# Side-chain changes in a nanobody designed against an archaeal PUA domain protein

The target is a PUA domain-containing protein from Candidatus Bathyarchaeota, or possibly one domain of it.

Target sequence: MIMKDLQKIRAVADYQFGKNTGTKMFPDTVRIVFSKNTGKIRHIFLEDQLLATMRPTTGLFVLTIAGAQRLTHEVIPLRLWVKLVDYAEPFVAKGRSAFAKHVIDADENIRPKDEVVILDSENNVLAVGKALLSGTEMKAFTRGIAVRVRRGVTEKS

Starting nanobody (VHH): ELQLVESGGGLVQAGGSLTVSCAASGDTEDIMYMGWSRQAPGKERELVAEITITGKIKYADTVKGRFTISRDNAKNTLYLQMNSLKPEDTAMYYCAALEWDLNDTDIPHWGQGTQVTVSG

Here is the predicted structure of the unmutated complex.
Amino acid sequence: MIMKDLQKIRAVADYQFGKNTGTKMFPDTVRIVFSKNTGKIRHIFLEDQLLATMRPTTGLFVLTIAGAQRLTHEVIPLRLWVKLVDYAEPFVAKGRSAFAKHVIDADENIRPKDEVVILDSENNVLAVGKALLSGTEMKAFTRGIAVRVRRGVTEKS
Amino acid sequence: ELQLVESGGGLVQAGGSLTVSCAASGDTEDIMYMGWSRQAPGKERELVAEITITGKIKYADTVKGRFTISRDNAKNTLYLQMNSLKPEDTAMYYCAALEWDLNDTDIPHWGQGTQVTVSG
């Protein structure tokens, strides 16, 4: 692993998820996997767990459940989080997208297209996905999808 | 489709107890919460009790301390234990279930009801 590549992934994490995220999310023991086709950074592993994949089109991360769990445990203050009413949690944990009407709280700094983490009331990760609404909109709207879920914590594969 | 079938209604004397049941069958995987509502003749239907899939419970003030809602998730059966019954509890009791709806609506599924009549 080259120090320049570690510094790059940490800088992207700081930009995307907040100040001082990169060093906490990606210790120097991470394994970086590169795309054969482009030579660019693709996957980041810690202890053989995939934490994140870098999107070739934006250069930003999408998180696995394991990556989101690390982010929520290691990073303070956490950004880009969404919380749901309790009865919606099992469905979103299975991979269903989150409706705005079920959002009880959200980070106000969320913008559309952000990678977000959906949490229960105890800050356990329920799901990861893409915000379709801003943090303010998803708290205020009574209809529509707030987060397009890519993966839920109990989702079978 | 989801089907809800109530049972256990009947005639009971004031001060008595009765348990009504609601068996859910068919497409039960999407149920977010279930509950009991009742409708007395000439009155609007009113919520009695509800329980979410995570176990959170709500009761109408008129039944708190006398009625207990519970759910057997393995059997997909909802129960309402009614104690210290009063004549004003006389009503048709309906089971309701609210499903996760991909069209983002809040339309519950209703059973056909079971009659509870409290005499005395």

The target site combines helical residues (Asp86, Tyr87, Ala88, Pro90, Phe91, Val92, Lys101, His102) with loop residues (Arg96 to Phe99, Gly144, Ile145). Numbering is sequential along each chain, with no antibody scheme applied.

Every change is made in the binder, within its loops CDR1 to CDR3. Each variant is built from and compared with the best design so far, the incumbent. All structures and outcomes here are computed predictions, not measurements.

## 1. p.Asp30Asn

Binder Asp30, in CDR1, forms a salt bridge with target Arg96. What happens without its charge?

Prediction: The change is predicted to be advantageous and is carried forward. Asn30 hydrogen-bonds to Arg96, so a neutral partner appears sufficient, though the contacts do not explain why it does better.

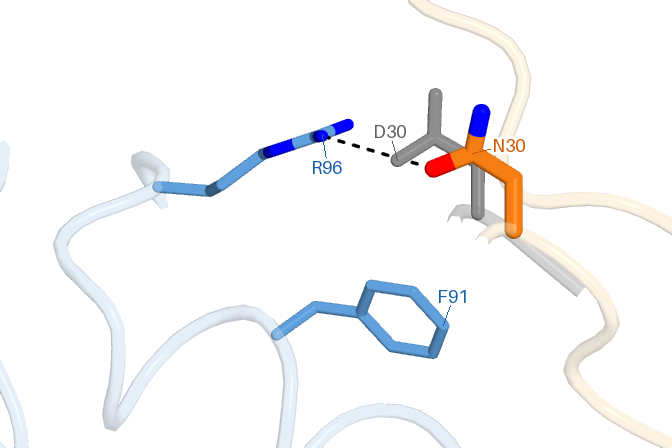
The p.Asp30Asn change, with the old side chain gray, the new one orange, and target Phe91 and Arg96 blue. Here and below, any dashes link polar atoms that lie close in one sampled model; the text follows the consensus of the predictions, so the two can differ.

## 2. p.Glu29Ile

Binder Glu29, in CDR1, only grazes target Phe91. How does a hydrophobic replacement fare?

Prediction: Isoleucine is predicted to be damaging, so Glu29 stays. Contact with Phe91 remains marginal, leaving the loss unexplained.

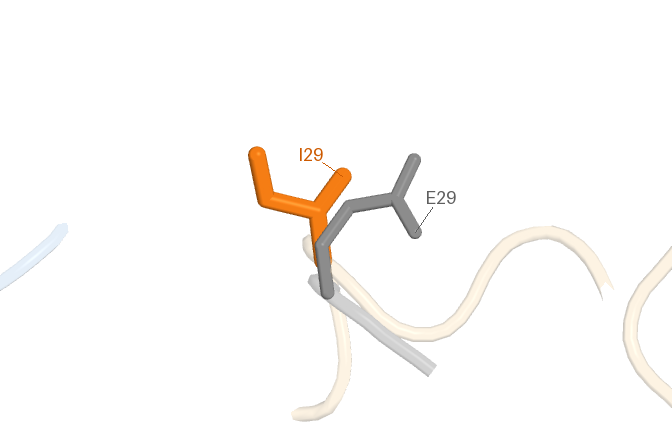
The p.Glu29Ile change, with no target residue near enough to draw.

## 3. p.Met32Ile

Binder Met32, in CDR1, rests against target Tyr87 and Phe91. Can a branched side chain of similar size substitute?

Prediction: This variant is predicted to be severely damaging and is dropped. No reliable binding arrangement emerges. Methionine's flexible, unbranched chain may fit these rings in a way isoleucine cannot.

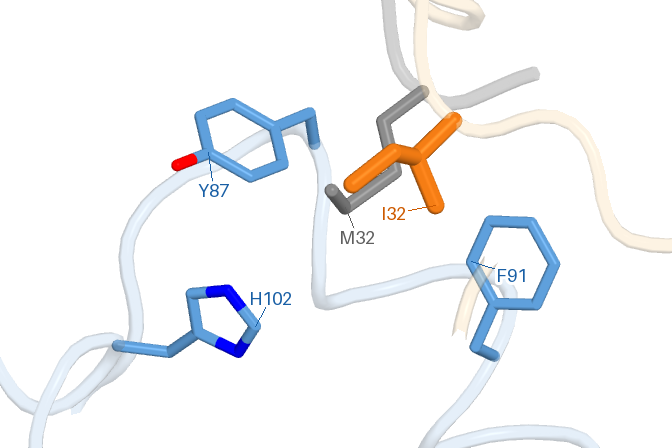
The p.Met32Ile change beside target Tyr87, Phe91 and His102.

## 4. p.Met32Tyr

Binder Met32 meets two aromatic target residues, Tyr87 and Phe91. What if it becomes aromatic too?

Prediction: Tyrosine is predicted to be severely damaging, and the incumbent stands. The nanobody cannot be placed with confidence, perhaps because the rigid ring is too bulky.

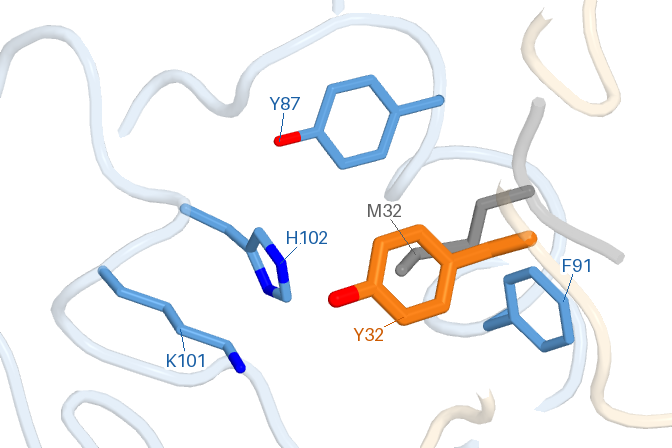
The p.Met32Tyr change with target Tyr87, Phe91, Lys101 and His102.

## 5. p.Thr52Ala and p.Thr105Val

Binder Thr52, in CDR2, hydrogen-bonds to target Asp86 and lies against Tyr87. Binder Thr105, in CDR3, just brushes target Lys101. What follows from removing both hydroxyls?

Prediction: Together the changes are predicted to be severely damaging, and neither is kept. No dependable complex results. Losing Thr52's contacts is a plausible cause, but the two effects cannot be separated.

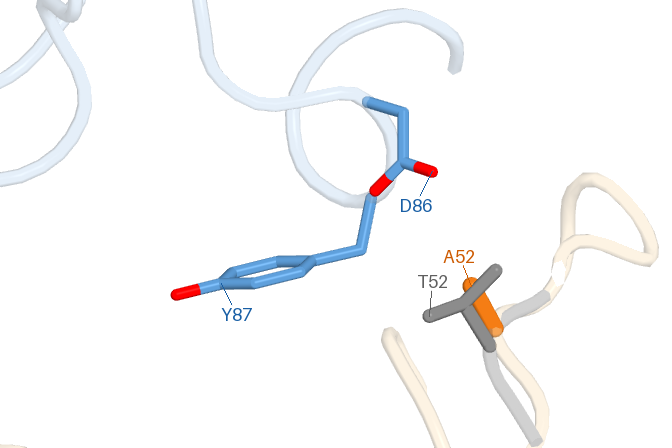
The p.Thr52Ala change near target Asp86 and Tyr87.

## 6. p.Asp106Asn

Binder Asp106, in CDR3, makes a salt bridge with target Lys101. How does its neutral amide counterpart compare?

Prediction: Asparagine is predicted to be tolerated, with no clear gain, so Asp106 stays. A hydrogen bond to Lys101 replaces the salt bridge, suggesting that the charge is dispensable.

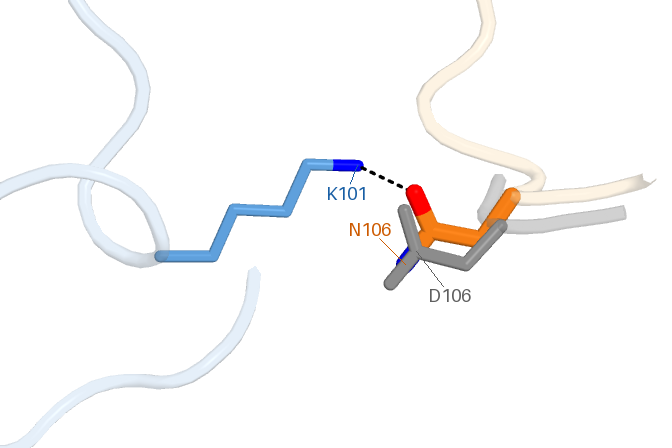
The p.Asp106Asn change beside target Lys101.

## 7. p.Ile53Phe

Binder Ile53, in CDR2, leans on target Tyr87. What does a larger hydrophobic group do here?

Prediction: The change is predicted to be damaging and is set aside. Phe53 contacts target Pro90 instead, possibly because its ring does not fit the space beside Tyr87.

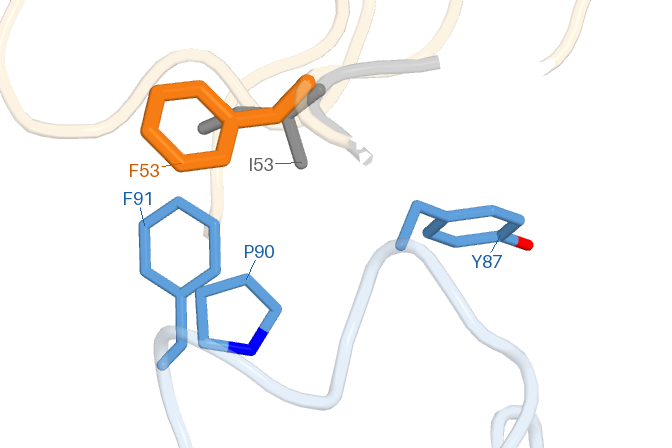
The p.Ile53Phe change with target Tyr87, Pro90 and Phe91.

## 8. p.Trp100Gln

Binder Trp100, in CDR3, nestles among target Ala88, Phe91, Arg96, Phe99 and His102. Can a smaller, polar residue serve?

Prediction: Glutamine is predicted to be severely damaging, so Trp100 remains. The modelled complex becomes unreliable, probably because glutamine lacks a broad ring to fill this largely aromatic pocket.

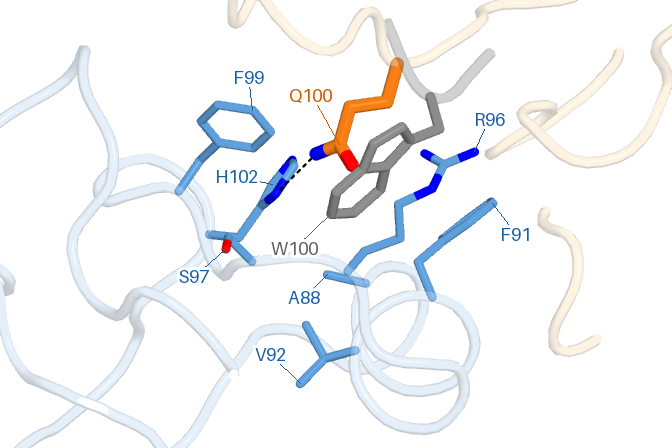
The p.Trp100Gln change among target residues including Phe91, Phe99 and His102.

## 9. p.Asn30Tyr

Binder Asn30 hydrogen-bonds to target Arg96. How does a larger polar side chain compare?

Prediction: The incumbent holds, as tyrosine is predicted to be damaging. Tyr30 also hydrogen-bonds to Arg96, which suggests that size or geometry matters alongside the bond.

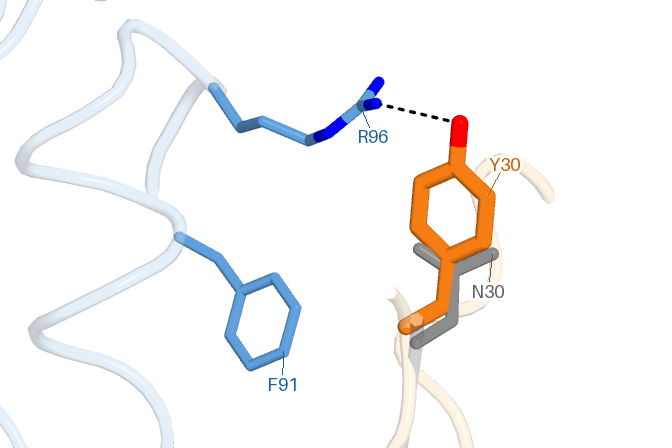
The p.Asn30Tyr change near target Phe91 and Arg96.

## 10. p.Thr54Val

Binder Thr54, in CDR2, hydrogen-bonds to target Asp86 and touches Pro90. What if a methyl replaces its hydroxyl?

Prediction: Valine is predicted to be tolerated, about level with the incumbent, which stays. Val54 sits against target Asp86 and Tyr87, and this packing may offset the missing bond.

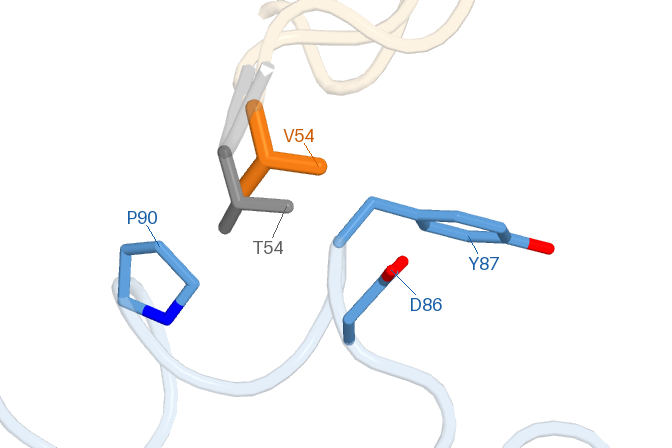
The p.Thr54Val change with target Asp86, Tyr87 and Pro90.

## 11. p.Tyr33Ile

Binder Tyr33, in CDR1, contacts target Tyr87. What happens when an aliphatic chain replaces its ring?

Prediction: Predicted to be advantageous, this variant becomes the incumbent. Ile33 keeps the same partner. A compact side chain may fit more comfortably, although the contacts alone do not show why.

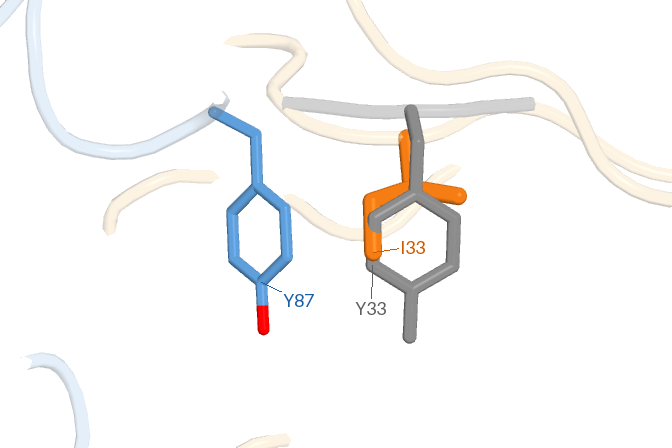
The p.Tyr33Ile change beside target Tyr87.

## 12. p.Trp100Asp

Binder Trp100 touches target Ala88, Phe91, Phe99, His102 and the positively charged Arg96. How does an acidic residue fare there?

Prediction: Aspartate is predicted to be severely damaging and is discarded. No trustworthy placement is found. The likely costs are lost ring packing and a partly buried charge.

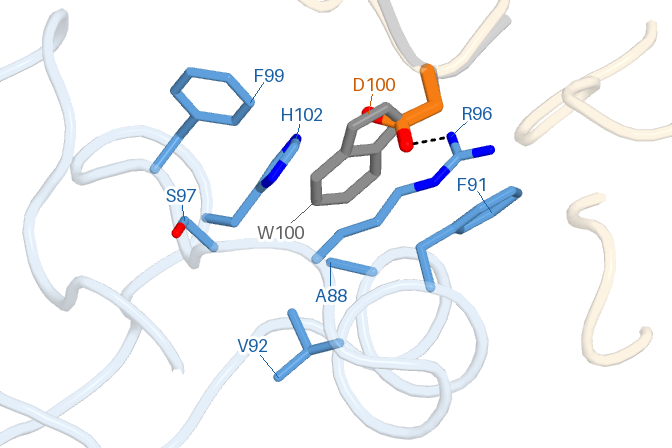
The p.Trp100Asp change among target residues including Phe91, Arg96 and Phe99.

## 13. p.Asn30Ile

Binder Asn30 has a hydrogen bond with target Arg96. Does a nonpolar residue suit this position?

Prediction: Isoleucine is predicted to be damaging, and Asn30 is retained. Ile30 only skims target Phe91 and Arg96, apparently gaining too little to replace the bond.

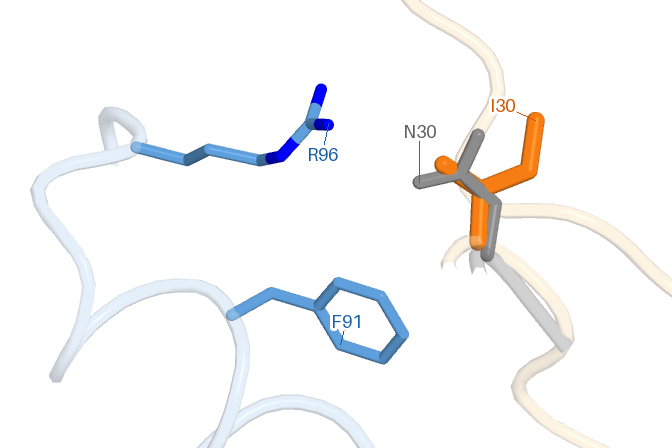
The p.Asn30Ile change with target Phe91 and Arg96.

## 14. p.Trp100Tyr

Binder Trp100 occupies the pocket formed by target Ala88, Phe91, Arg96, Phe99 and His102. What does a single ring bearing a hydroxyl do?

Prediction: Tyrosine is predicted to be advantageous and joins the incumbent. Tyr100 preserves those contacts, hydrogen-bonds through its own backbone to target Arg96, and bonds to the backbone of target Ser97. Aromatic packing with added polar anchoring probably explains the gain.

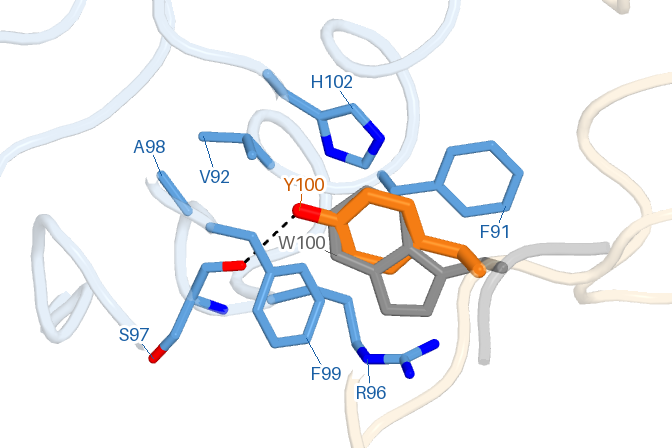
The p.Trp100Tyr change among target residues including Phe91, Arg96, Ser97 and Phe99.

## 15. p.Ile53Val and p.Asp104Thr

Binder Ile53 now contacts target Tyr87 and Phe91. Binder Asp104, in CDR3, lies against target Phe99 and Lys101, forming a salt bridge with the latter. It also hydrogen-bonds to the backbone of target Gly144 and, through its own backbone, to target Arg143. What comes of trimming one residue and neutralizing the other?

Prediction: The pair is predicted to be advantageous, and both changes are kept. Val53 retains the Tyr87 contact. Thr104 has no persistent partner, while binder Leu102 gains packing against target Phe99, Gly144 and Ile145. CDR3 may rearrange to trade polar contacts for hydrophobic ones, but neither change can be credited alone.

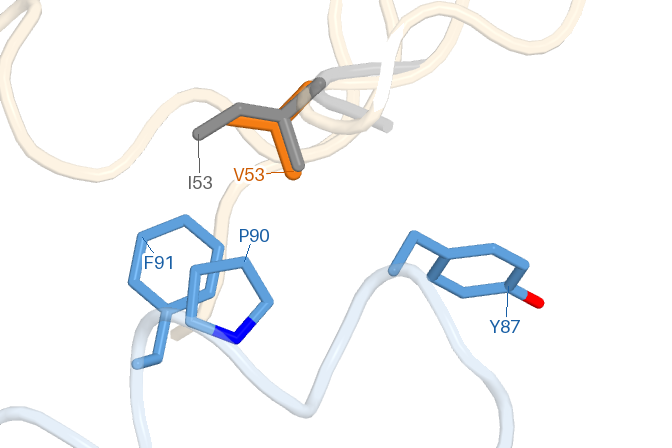
The p.Ile53Val change near target Tyr87, Pro90 and Phe91.

## 16. p.Thr54His

Binder Thr54 rests on target Asp86 and Pro90, hydrogen-bonding to the former. How does an imidazole ring compare?

Prediction: Histidine is predicted to be damaging, so Thr54 stays. His54 touches both partners and bonds to the Asp86 backbone, while binder Thr105 gains a hydrogen bond to target His102. The added bulk may shift the interface unfavorably despite these bonds.

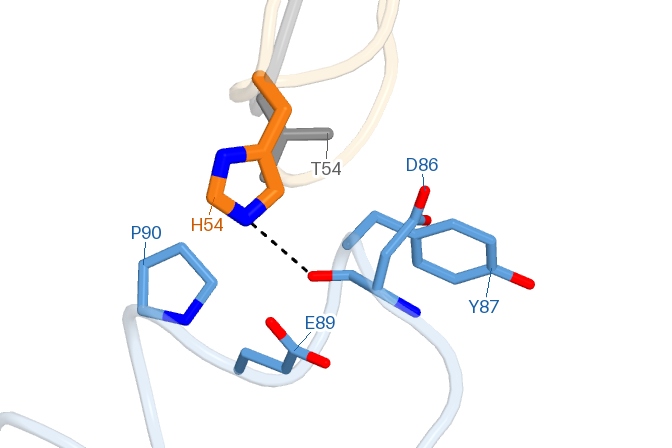
The p.Thr54His change with target Asp86, Tyr87, Glu89 and Pro90.

## 17. p.Met32Val

Binder Met32 now reaches target Tyr87, Phe91 and His102. What is the effect of shortening it?

Prediction: Valine is predicted to be severely damaging and is not adopted. Val32 meets Tyr87 and Phe91 but misses His102. Binder Lys56 also loses its salt bridge with target Asp86, and binder Thr105 its packing against target Phe99 and Lys101. Methionine may therefore help seat the neighboring loops.

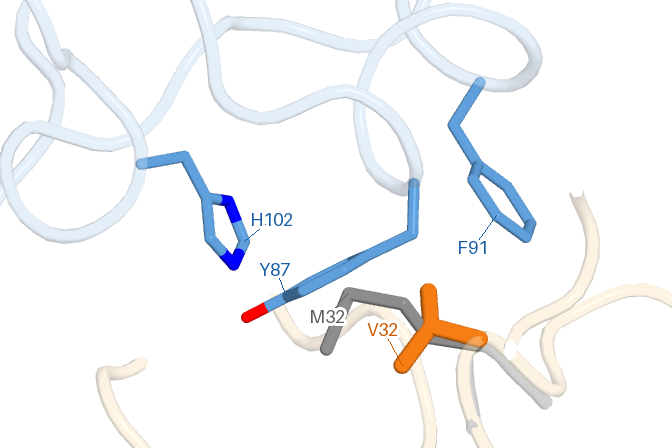
The p.Met32Val change beside target Tyr87, Phe91 and His102.

## 18. p.Ile31Met

Binder Ile31, in CDR1, makes only glancing contact with target Phe91. Does a longer chain make a difference?

Prediction: Methionine is predicted to be tolerated but essentially neutral, leaving the incumbent in place. Met31 is just as peripheral, which probably explains the lack of effect.

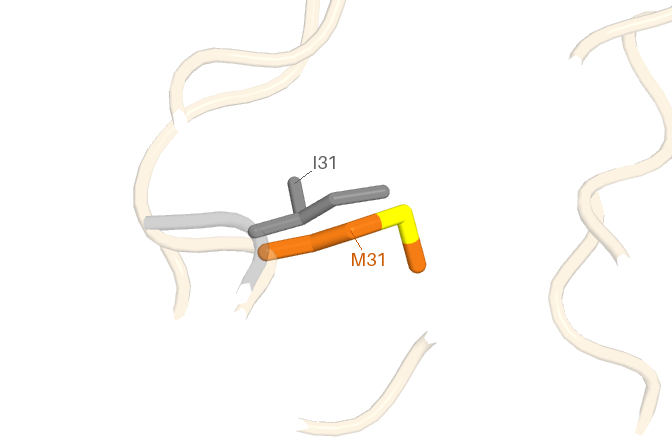
The p.Ile31Met change, with no target residue close enough to show.

## The best design and what the target favors

The best design is variant 15, which carries p.Asp30Asn, p.Tyr33Ile, p.Ile53Val, p.Trp100Tyr and p.Asp104Thr. Together these are predicted to be strongly advantageous over the start, with a confidently modelled interface.

Final sequence: ELQLVESGGGLVQAGGSLTVSCAASGDTENIMIMGWSRQAPGKERELVAEITVTGKIKYADTVKGRFTISRDNAKNTLYLQMNSLKPEDTAMYYCAALEYDLNTTDIPHWGQGTQVTVSG

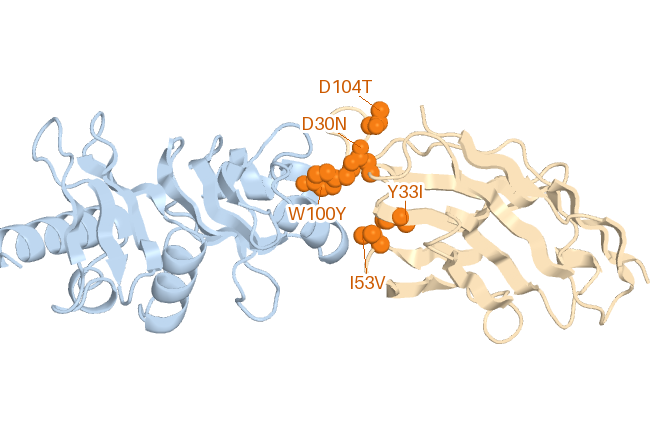
The whole final complex, with the target pale blue, the binder pale orange, and side chains that differ from the start as orange spheres.

The predictions favor an interface carried by binder positions 32 and 100, both contacting target Phe91 and His102. Position 32 does best with long, flexible methionine. Position 100 calls for an aromatic ring, preferably tyrosine with its added hydrogen bonds.

Around this core, they favor a small, neutral hydrogen-bonding residue at binder position 30, facing target Arg96, and isoleucine at 33, against target Tyr87. Compact residues suit binder positions 52 to 54, along target Asp86, Tyr87 and Pro90. In the best model, binder Lys56 pairs with target Asp86, and binder Leu102 and Thr105 cover target Phe99.

In the binder, the predictions argue against branched or aromatic residues at 32, nonaromatic polar residues at 100, bulky rings at 30, 53 or 54, isoleucine at 29 or 30, and removing the hydroxyls at 52 and 105 together.